# Substitutions in a nanobody against an actinomycete sugar ABC transporter substrate-binding protein

The chemical problem at this site was to cover nonpolar surface lying right beside negative charge. The target, a sugar ABC transporter substrate-binding protein from Actinomycetes (possibly a single domain of it), presented helices and loops in which tryptophan, phenylalanine and valine sat near glutamates and aspartates. Nonpolar groups generally benefit from burial, whereas carboxylates are costly to take out of water unless they find a polar partner.

Target sequence: MMRDAVFLPLTMEAAGNCTSGLRHKAEAANRAAADCWTALVGDCDTTSRRTLILTLHDLSEATAGTVQYRRVAEAEALIDEAVREGDGEEFAEALVGYDLAVATVLSRLRSQSA

Starting nanobody (VHH, 121 residues): QWQLVESGGGLVQAGGSLRLSCTASGFTLSNYLTGWYRQTAGNEREWVAFIPKSGLTIYADSVEGRFTISRDNAKNTVYLQMNSLKPEDTAVYYCAARRKIPGGRIHESYWGQGTPVTVSS

Structure prediction before any mutation:
Amino acid sequence: MMRDAVFLPLTMEAAGNCTSGLRHKAEAANRAAADCWTALVGDCDTTSRRTLILTLHDLSEATAGTVQYRRVAEAEALIDEAVREGDGEEFAEALVGYDLAVATVLSRLRSQSA
Amino acid sequence: QWQLVESGGGLVQAGGSLRLSCTASGFTLSNYLTGWYRQTAGNEREWVAFIPKSGLTIYADSVEGRFTISRDNAKNTVYLQMNSLKPEDTAVYYCAARRKIPGGRIHESYWGQGTPVTVSS
Repeated sequence: MMRDAVFLPLTMEAAGNCTSGLRHKAEAANRAAADCWTALVGDCDTTSRRTLILTLHDLSEATAGTVQYRRVAEAEALIDEAVREGDGEEFAEALVGYDLAVATVLSRLRSQSA
Repeated sequence: QWQLVESGGGLVQAGGSLRLSCTASGFTLSNYLTGWYRQTAGNEREWVAFIPKSGLTIYADSVEGRFTISRDNAKNTVYLQMNSLKPEDTAVYYCAARRKIPGGRIHESYWGQGTPVTVSS
């Protein structure tokens, strides 16, 4: 059972019946986002930023070769910028955009595989 | 000039409910990332729930599904509805409003005085 704050609800749902690798990647990215959020709102060092960027990029690779890939990459950059600037409002908004873009791709992959 | 005032805390039995309120004066709450923290004796404050300007609600794992944050912009007030309370929820609850100051990494932050909540077993 997942115990982290939820930043990627659509993606985790879409990945839930995909490969165990994709599910693991989505859960890892969500955990890293929750850690960054905790640091952002606690005025603590964002040691989780590197982990978040790596896990998001790893997850984003599932969208390579699709029309959504550019949107996913743009959302990644916005998330990174929000963390670097300490901007919790921007962080939350960028994660919503990322989640929707990735989940759209993963839902289509599930449909084609079923 | 500015003020955040919490209310609604108290003593409640486990399984019960409380509704906390936080009303701002001197500034417009909806221009800020608004949320709740809590602090037990001898520990650091931990965040509980936030409602960004966009309205997307964010909850700590320990309260997800039991607490609901909401905002009434006309009353300049944010609420925390706390259901299915557990002894572990015993803490002083603080309201906070934060925003990034343009051109820097400094946040403008306002804090309430805290409202104590005790959940008996």

Residues are numbered sequentially along each chain, not by an antibody scheme. All structures and binding effects were computed rather than measured, and may be mistaken.

Variant 1. F50D+R105L was predicted to be strongly unfavorable for binding. In the starting design, Phe50 in CDR2 lay against target Trp37 and Val41, while Arg105 in CDR3 only grazed target Glu85. The variant could not be placed reliably on the target. A carboxylate facing nonpolar side chains seemed the likelier cause, though the substitutions were not separated. The starting sequence remained the working design.

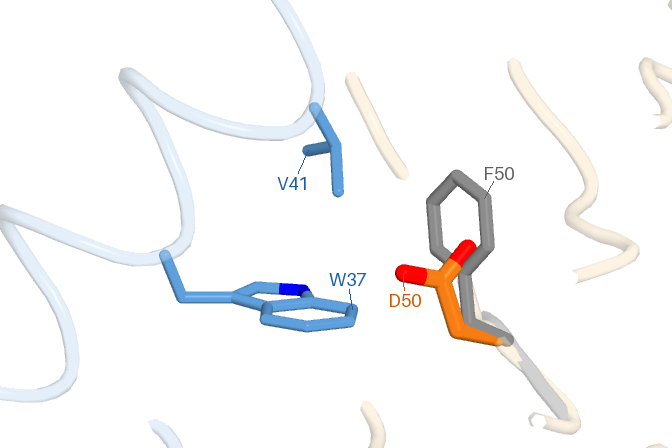
F50D laid onto the earlier pose, with the old side chain in gray, the new one in orange, and target Trp37 and Val41 in blue. Only one of the repeated predictions is pictured each time, with dashes for its possible hydrogen bonds; the discussion ignores those that don't recur across predictions.

Variant 2. I read the prediction for L33V+P52N as a large loss for binding. Leu33 in CDR1 had touched target Trp37 and Gly88, and Pro52 in CDR2 had rested on target Ala92. No dependable complex emerged afterward. Valine has less reach than leucine, and asparagine brings a polar amide to a nonpolar contact, so either could have loosened the fit. Neither was kept.

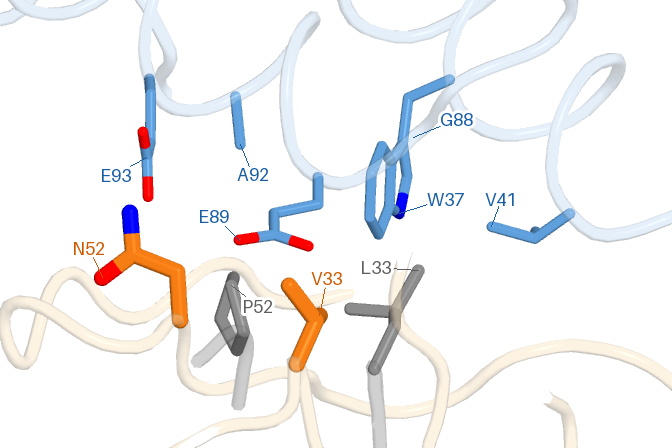
L33V+P52N near target Trp37, Gly88 and Ala92.

Variant 3. For K100L, the computation gave much weaker binding. Lys100 in CDR3 had lain along target Glu85 and Asp87, forming a salt bridge with Glu85; with leucine, the binding mode became uncertain. Because leucine supplies hydrocarbon but no charge, I inferred that this acidic patch favored lysine's ammonium group. Lys100 stayed.

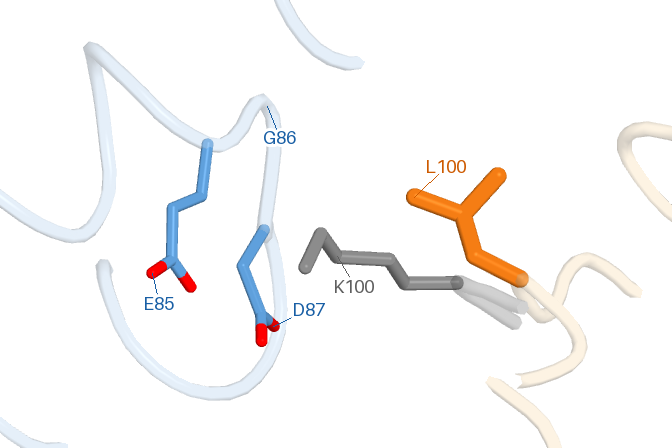
K100L overlaid on the earlier pose beside target Glu85, Gly86 and Asp87.

Variant 4. Introducing P52L+H107Q raised the predicted affinity. Where binder Pro52 had met only target Ala92, leucine also reached Glu89 and Glu93, and nearby binder Ser54 gained a hydrogen bond to Glu93. In CDR3, His107 had contacted target Gly86 and hydrogen-bonded to its backbone, whereas glutamine merely brushed target Leu40, Asp43, Gly86 and Gly88. Broader coverage of the helix by CDR2 plausibly outweighed the lost bond, but the gain could be assigned only to the pair. Both entered the working design.

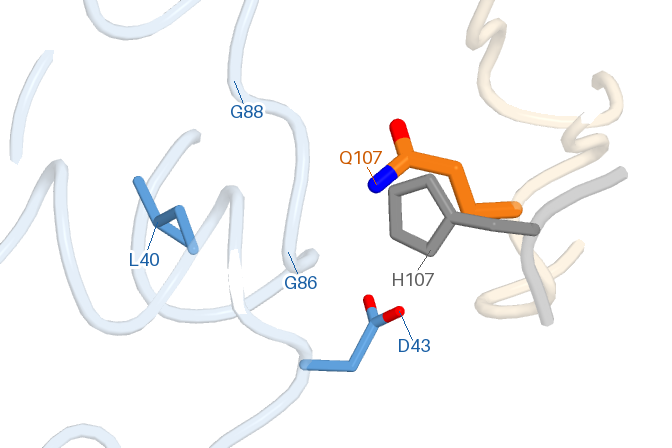
H107Q with target Leu40, Asp43, Gly86 and Gly88.

Variant 5. With L52E, the modelled binder ended up binding far worse. Leu52 had fitted against target Glu89, Ala92 and Glu93, and the glutamate variant found no convincing placement. Repulsion from the two target glutamates was the natural inference: leucine can lie along their methylene groups without adding another negative charge. Leu52 was retained.

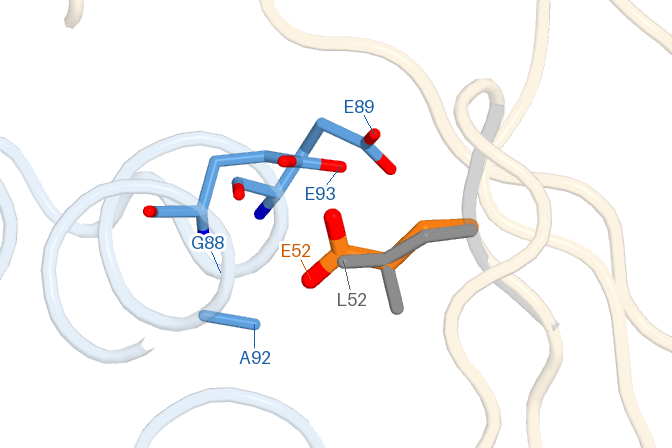
L52E superimposed on the earlier pose near target Glu89, Ala92 and Glu93.

Variant 6. L52A+I58L was computed to be highly unfavorable for binding. Binder Leu52 had spanned target Glu89, Ala92 and Glu93, and Ile58, also in CDR2, had sat against target Phe7 and Trp37. The new contacts could not be established. Alanine probably left much of the helix uncovered, and moving the branch point at position 58 may have disturbed the fit to the rings. The pair was dropped.

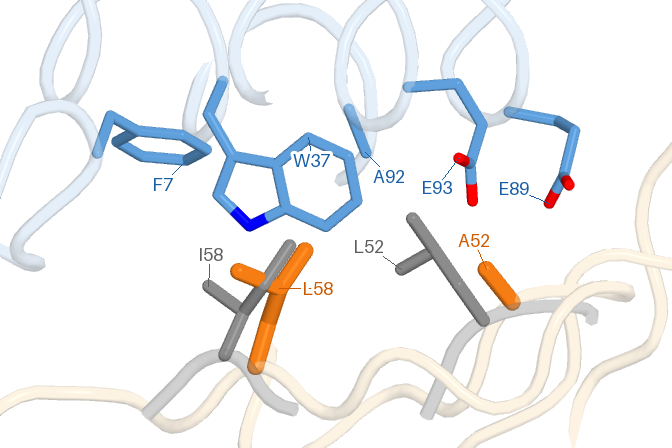
L52A+I58L with target Phe7, Trp37, Glu89, Ala92 and Glu93.

Variant 7. As I saw it, L33N+K100A was a large predicted loss for binding. Binder Leu33 had contacted target Trp37, and binder Lys100 had paired with target Glu85. The variant gave no trustworthy pose. Removing the lysine had already been costly in variant 3, so this result said little about asparagine at position 33. Neither substitution was carried forward.

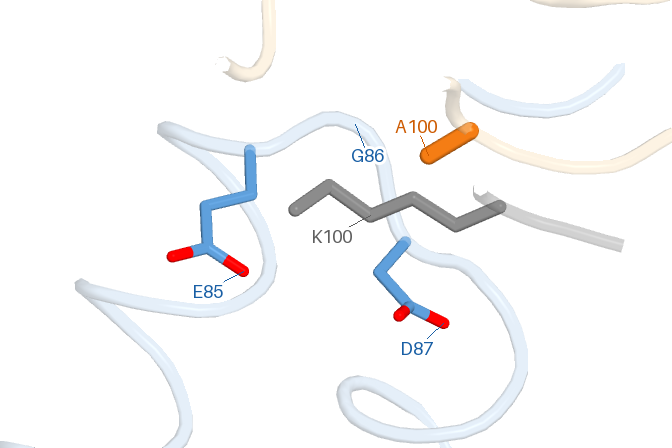
K100A beside target Glu85, Gly86 and Asp87.

Variant 8. The calculation for L52N+K100R returned much weaker binding. The contacts of binder Leu52 around target Ala92, and of binder Lys100 with target Glu85 and Asp87, gave way to an unresolved interface. Arginine preserves the positive charge, so that charge was not enough to sustain this pair. The bulkier guanidinium, the polar residue at position 52, or both could have been responsible. The working design stood.

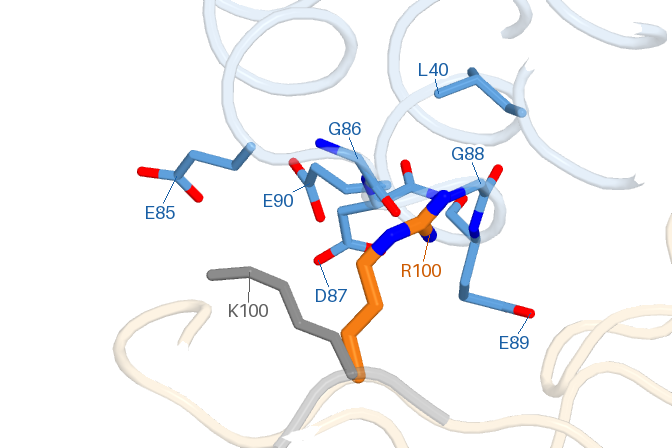
K100R placed on the earlier pose, with target residues including Glu85, Asp87 and Glu89.

Variant 9. Introducing R98V+K100N sharply lowered the expected affinity. Arg98 in CDR3 had formed a salt bridge with target Asp43, leaned on target Val41 and hydrogen-bonded to its backbone; binder Lys100 had bridged to target Glu85. No reliable arrangement was found for the variant. Two short, neutral side chains could replace neither ion pair, which probably accounted for the loss. Both basic residues stayed.

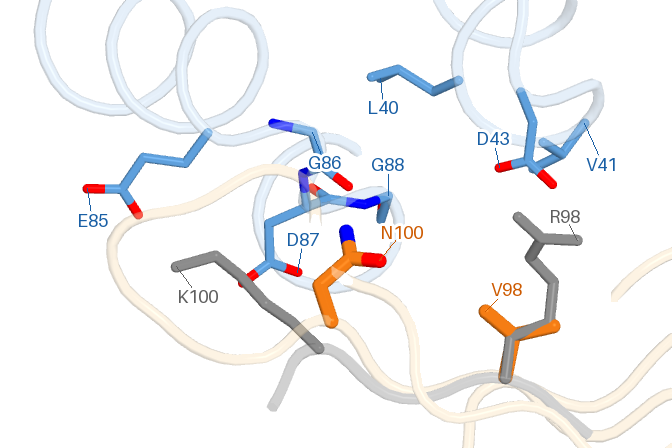
R98V+K100N laid onto the earlier pose near target Val41, Asp43, Glu85 and Asp87.

Variant 10. As for G104T+R105K, the binder was predicted to bind better. In CDR3, Gly104 had made no consistent target contact, and threonine lightly touched target Glu85. Lys105 preserved the hydrogen bond that Arg105 made in the working design to the backbone of target Arg84. These small differences did not really explain the improvement. Both substitutions joined the working design.

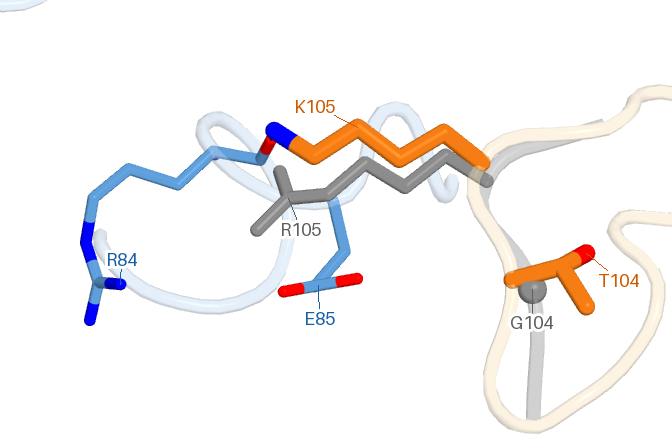
G104T+R105K next to target Arg84 and Glu85.

Variant 11. K53Y was strongly unfavorable for binding in the model. Lys53 in CDR2 had lain against target Glu89 and hydrogen-bonded to it through the binder's backbone. Tyrosine could in principle make the same backbone bond, yet the complex became poorly defined. I inferred that a flexible, positive side chain suited this acidic surface better than a bulky neutral ring. Lys53 was kept.

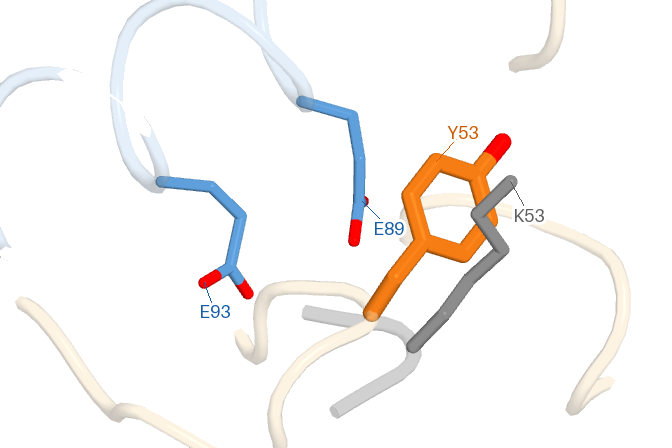
K53Y overlaid on the earlier pose with target Glu89 and Glu93.

Variant 12. I took I58M+T104Q to be a large loss for computed binding. Binder Met58 still met target Phe7 and Trp37, and binder Gln104 skimmed target Glu85 as threonine had. However, Leu56 in CDR2 lost its contact with target Val96. Methionine may have shifted this neighbor, although the contacts only partly explained so large a drop and the glutamine could not be cleared. Neither was adopted.

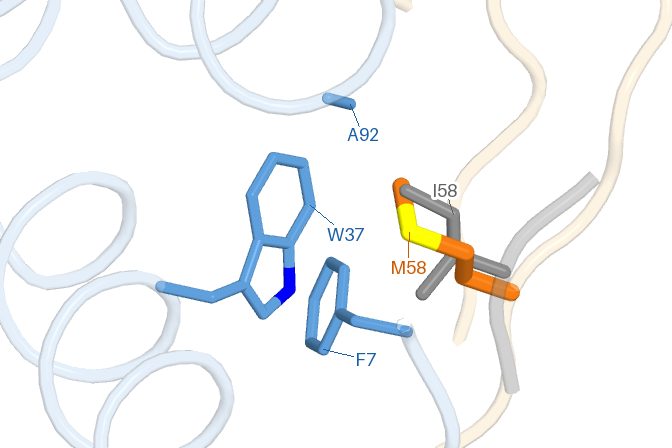
I58M among target Phe7, Trp37 and Ala92.

Variant 13. The prediction for K53R+I58L was weaker binding. Binder Arg53 kept lysine's contacts with target Glu89 and added a salt bridge, while Leu58, like isoleucine, lay against target Phe7 and Trp37. Elsewhere, binder Arg98 lost the hydrogen bond it had by then been making to the backbone of target Leu40. That loss or a subtly poorer fit may have outweighed the added ion pair. The working design was unchanged.

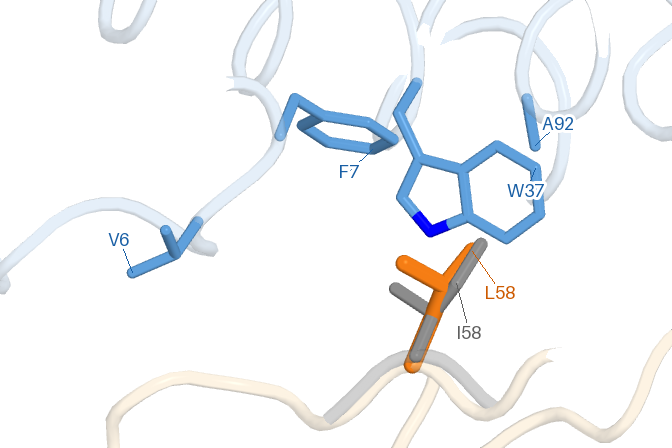
I58L with target Val6, Phe7, Trp37 and Ala92.

Variant 14. Putting L56R+R98N into the binder greatly lowered its modelled affinity. Leu56 had covered target Val96, and Arg98 had engaged target Leu40, Val41 and Asp43. The variant had no credible bound geometry. One substitution put a charge at a nonpolar contact and the other removed a charge from a salt bridge, so either was a plausible cause. Both were discarded.

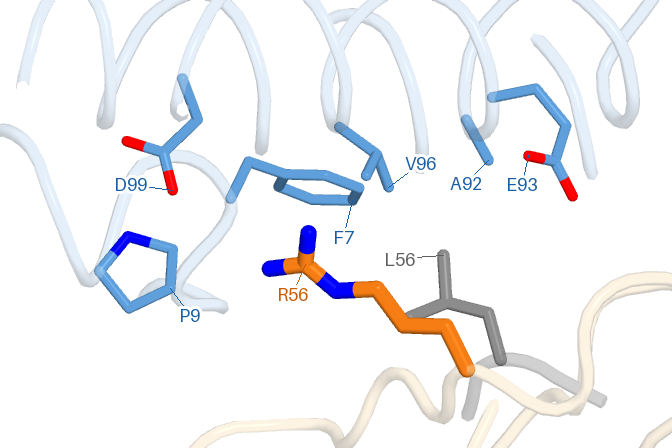
L56R near target Ala92, Glu93, Val96 and Asp99.

Variant 15. With S54Y+K100Y, the binder came out binding far worse in the calculation. Binder Ser54 had hydrogen-bonded to target Glu93, and binder Lys100 had paired with target Glu85. Where the tyrosines would sit remained uncertain. Losing the lysine's charge could have sufficed, and a ring at position 54 would also hold its hydroxyl much farther out than serine does. Neither was kept.

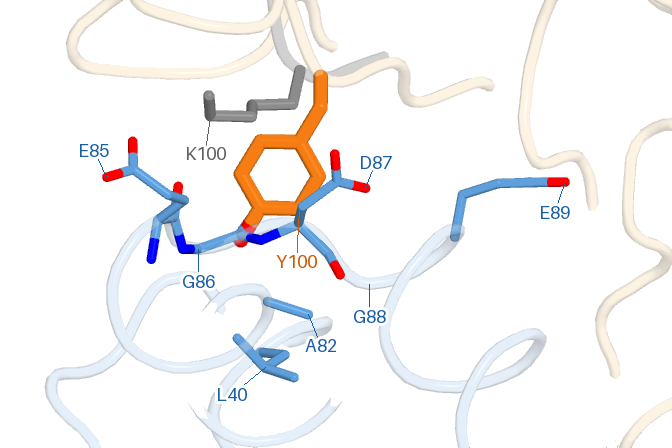
K100Y superimposed on the earlier pose near target Glu85, Gly86 and Asp87.

Variant 16. F50W+Y59W was predicted to be very unfavorable for binding. Binder Phe50 had fitted against target Trp37 and Val41, while Tyr59 in CDR2 had only a glancing contact with target Ala5. No well-defined complex resulted. The larger indole may have crowded position 50, though an effect from position 59 could not be excluded. Both original residues stayed.

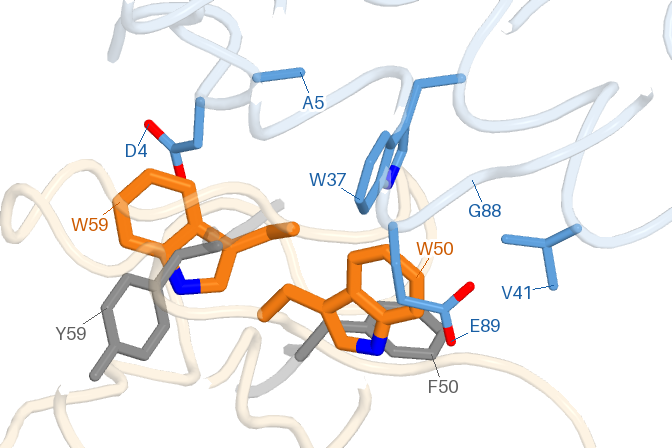
F50W+Y59W with target residues including Ala5, Trp37 and Val41.

Variant 17. By my reading, L33Y was a predicted gain for binding. Binder Leu33 had touched target Trp37, whereas tyrosine lay against target Glu89. Binder Lys53 also gained a salt bridge to Glu89, while binder Arg98 lost its hydrogen bond to the backbone of target Leu40. The ring may have helped hold the glutamate beside the lysine. Since a similar exchange of bonds accompanied a loss in variant 13, tyrosine's own packing probably mattered. L33Y entered the working design.

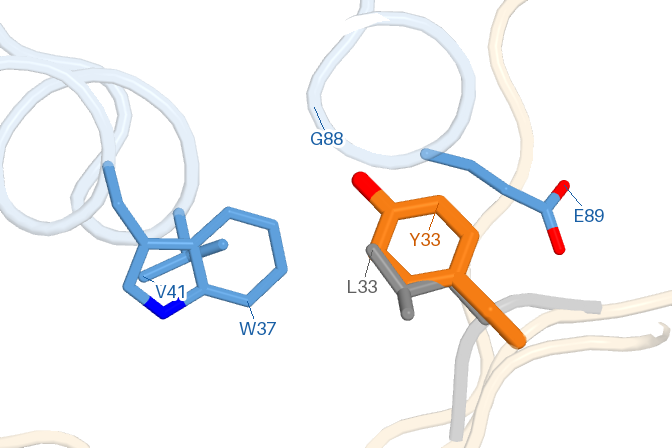
L33Y among target Trp37, Val41, Gly88 and Glu89.

Variant 18. For L56A, the computed binding was weaker. Binder Leu56 had covered target Ala92 and Val96, and alanine made no lasting contact. Binder Tyr33 picked up contacts with target Trp37 and Gly88, and binder Lys105 with target Glu85, but these evidently did not compensate. A methyl group was probably too short to reach this nonpolar stretch of helix. Leu56 was retained.

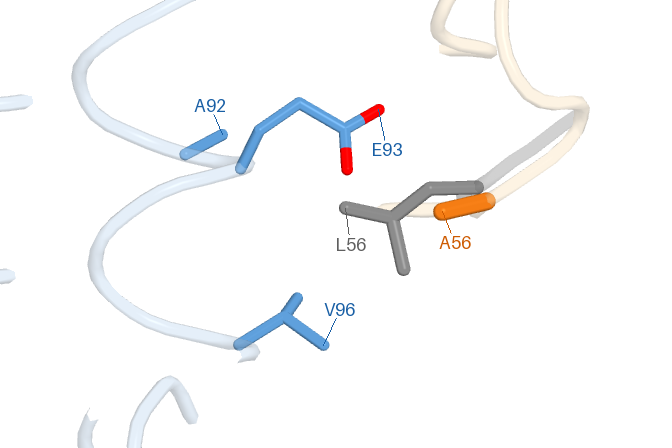
L56A beside target Ala92, Glu93 and Val96.

The best design overall was variant 17, carrying L33Y+P52L+G104T+R105K+H107Q. It was predicted to bind far better than the starting nanobody, and its interface was modelled with confidence.

Final sequence: QWQLVESGGGLVQAGGSLRLSCTASGFTLSNYYTGWYRQTAGNEREWVAFILKSGLTIYADSVEGRFTISRDNAKNTVYLQMNSLKPEDTAVYYCAARRKIPGTKIQESYWGQGTPVTVSS

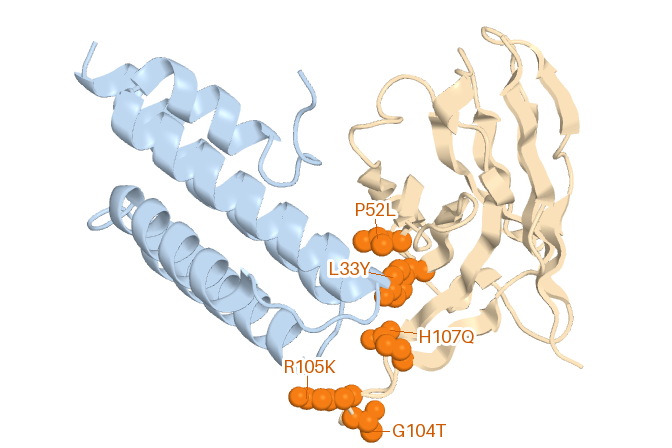
The whole final complex, with the target in pale blue, the binder in pale orange and the side chains that differ from the start as orange spheres.

Taken together, the predictions favored closely fitted nonpolar side chains over the target's hydrophobic surface. Binder Trp47, Phe50 and Ile58 gathered around target Trp37, and position 56 preferred leucine to alanine opposite target Ala92 and Val96. Leucine at binder position 52, introduced as part of a pair, lay along target Glu89 and Glu93, and tyrosine at position 33 also met Glu89. In the framework, binder Tyr37 and Trp47 hydrogen-bonded to the target's Val41 backbone and Thr38, respectively, and binder Asp61 touched target Arg3; none of these three was varied.

Opposite the carboxylates, the predictions favored positive or hydrogen-bonding partners: binder Lys53 for target Glu89, Arg98 for target Asp43, Lys100 for target Glu85 and Ser54 for target Glu93. Single substitutions argued against an acid at binder position 52, a neutral ring at 53, a short side chain at 56 and loss of the charge at 100. Paired substitutions argued, less directly, against changing Phe50, Ile58 or Arg98, and against assuming that a chemically similar residue would fit equally well.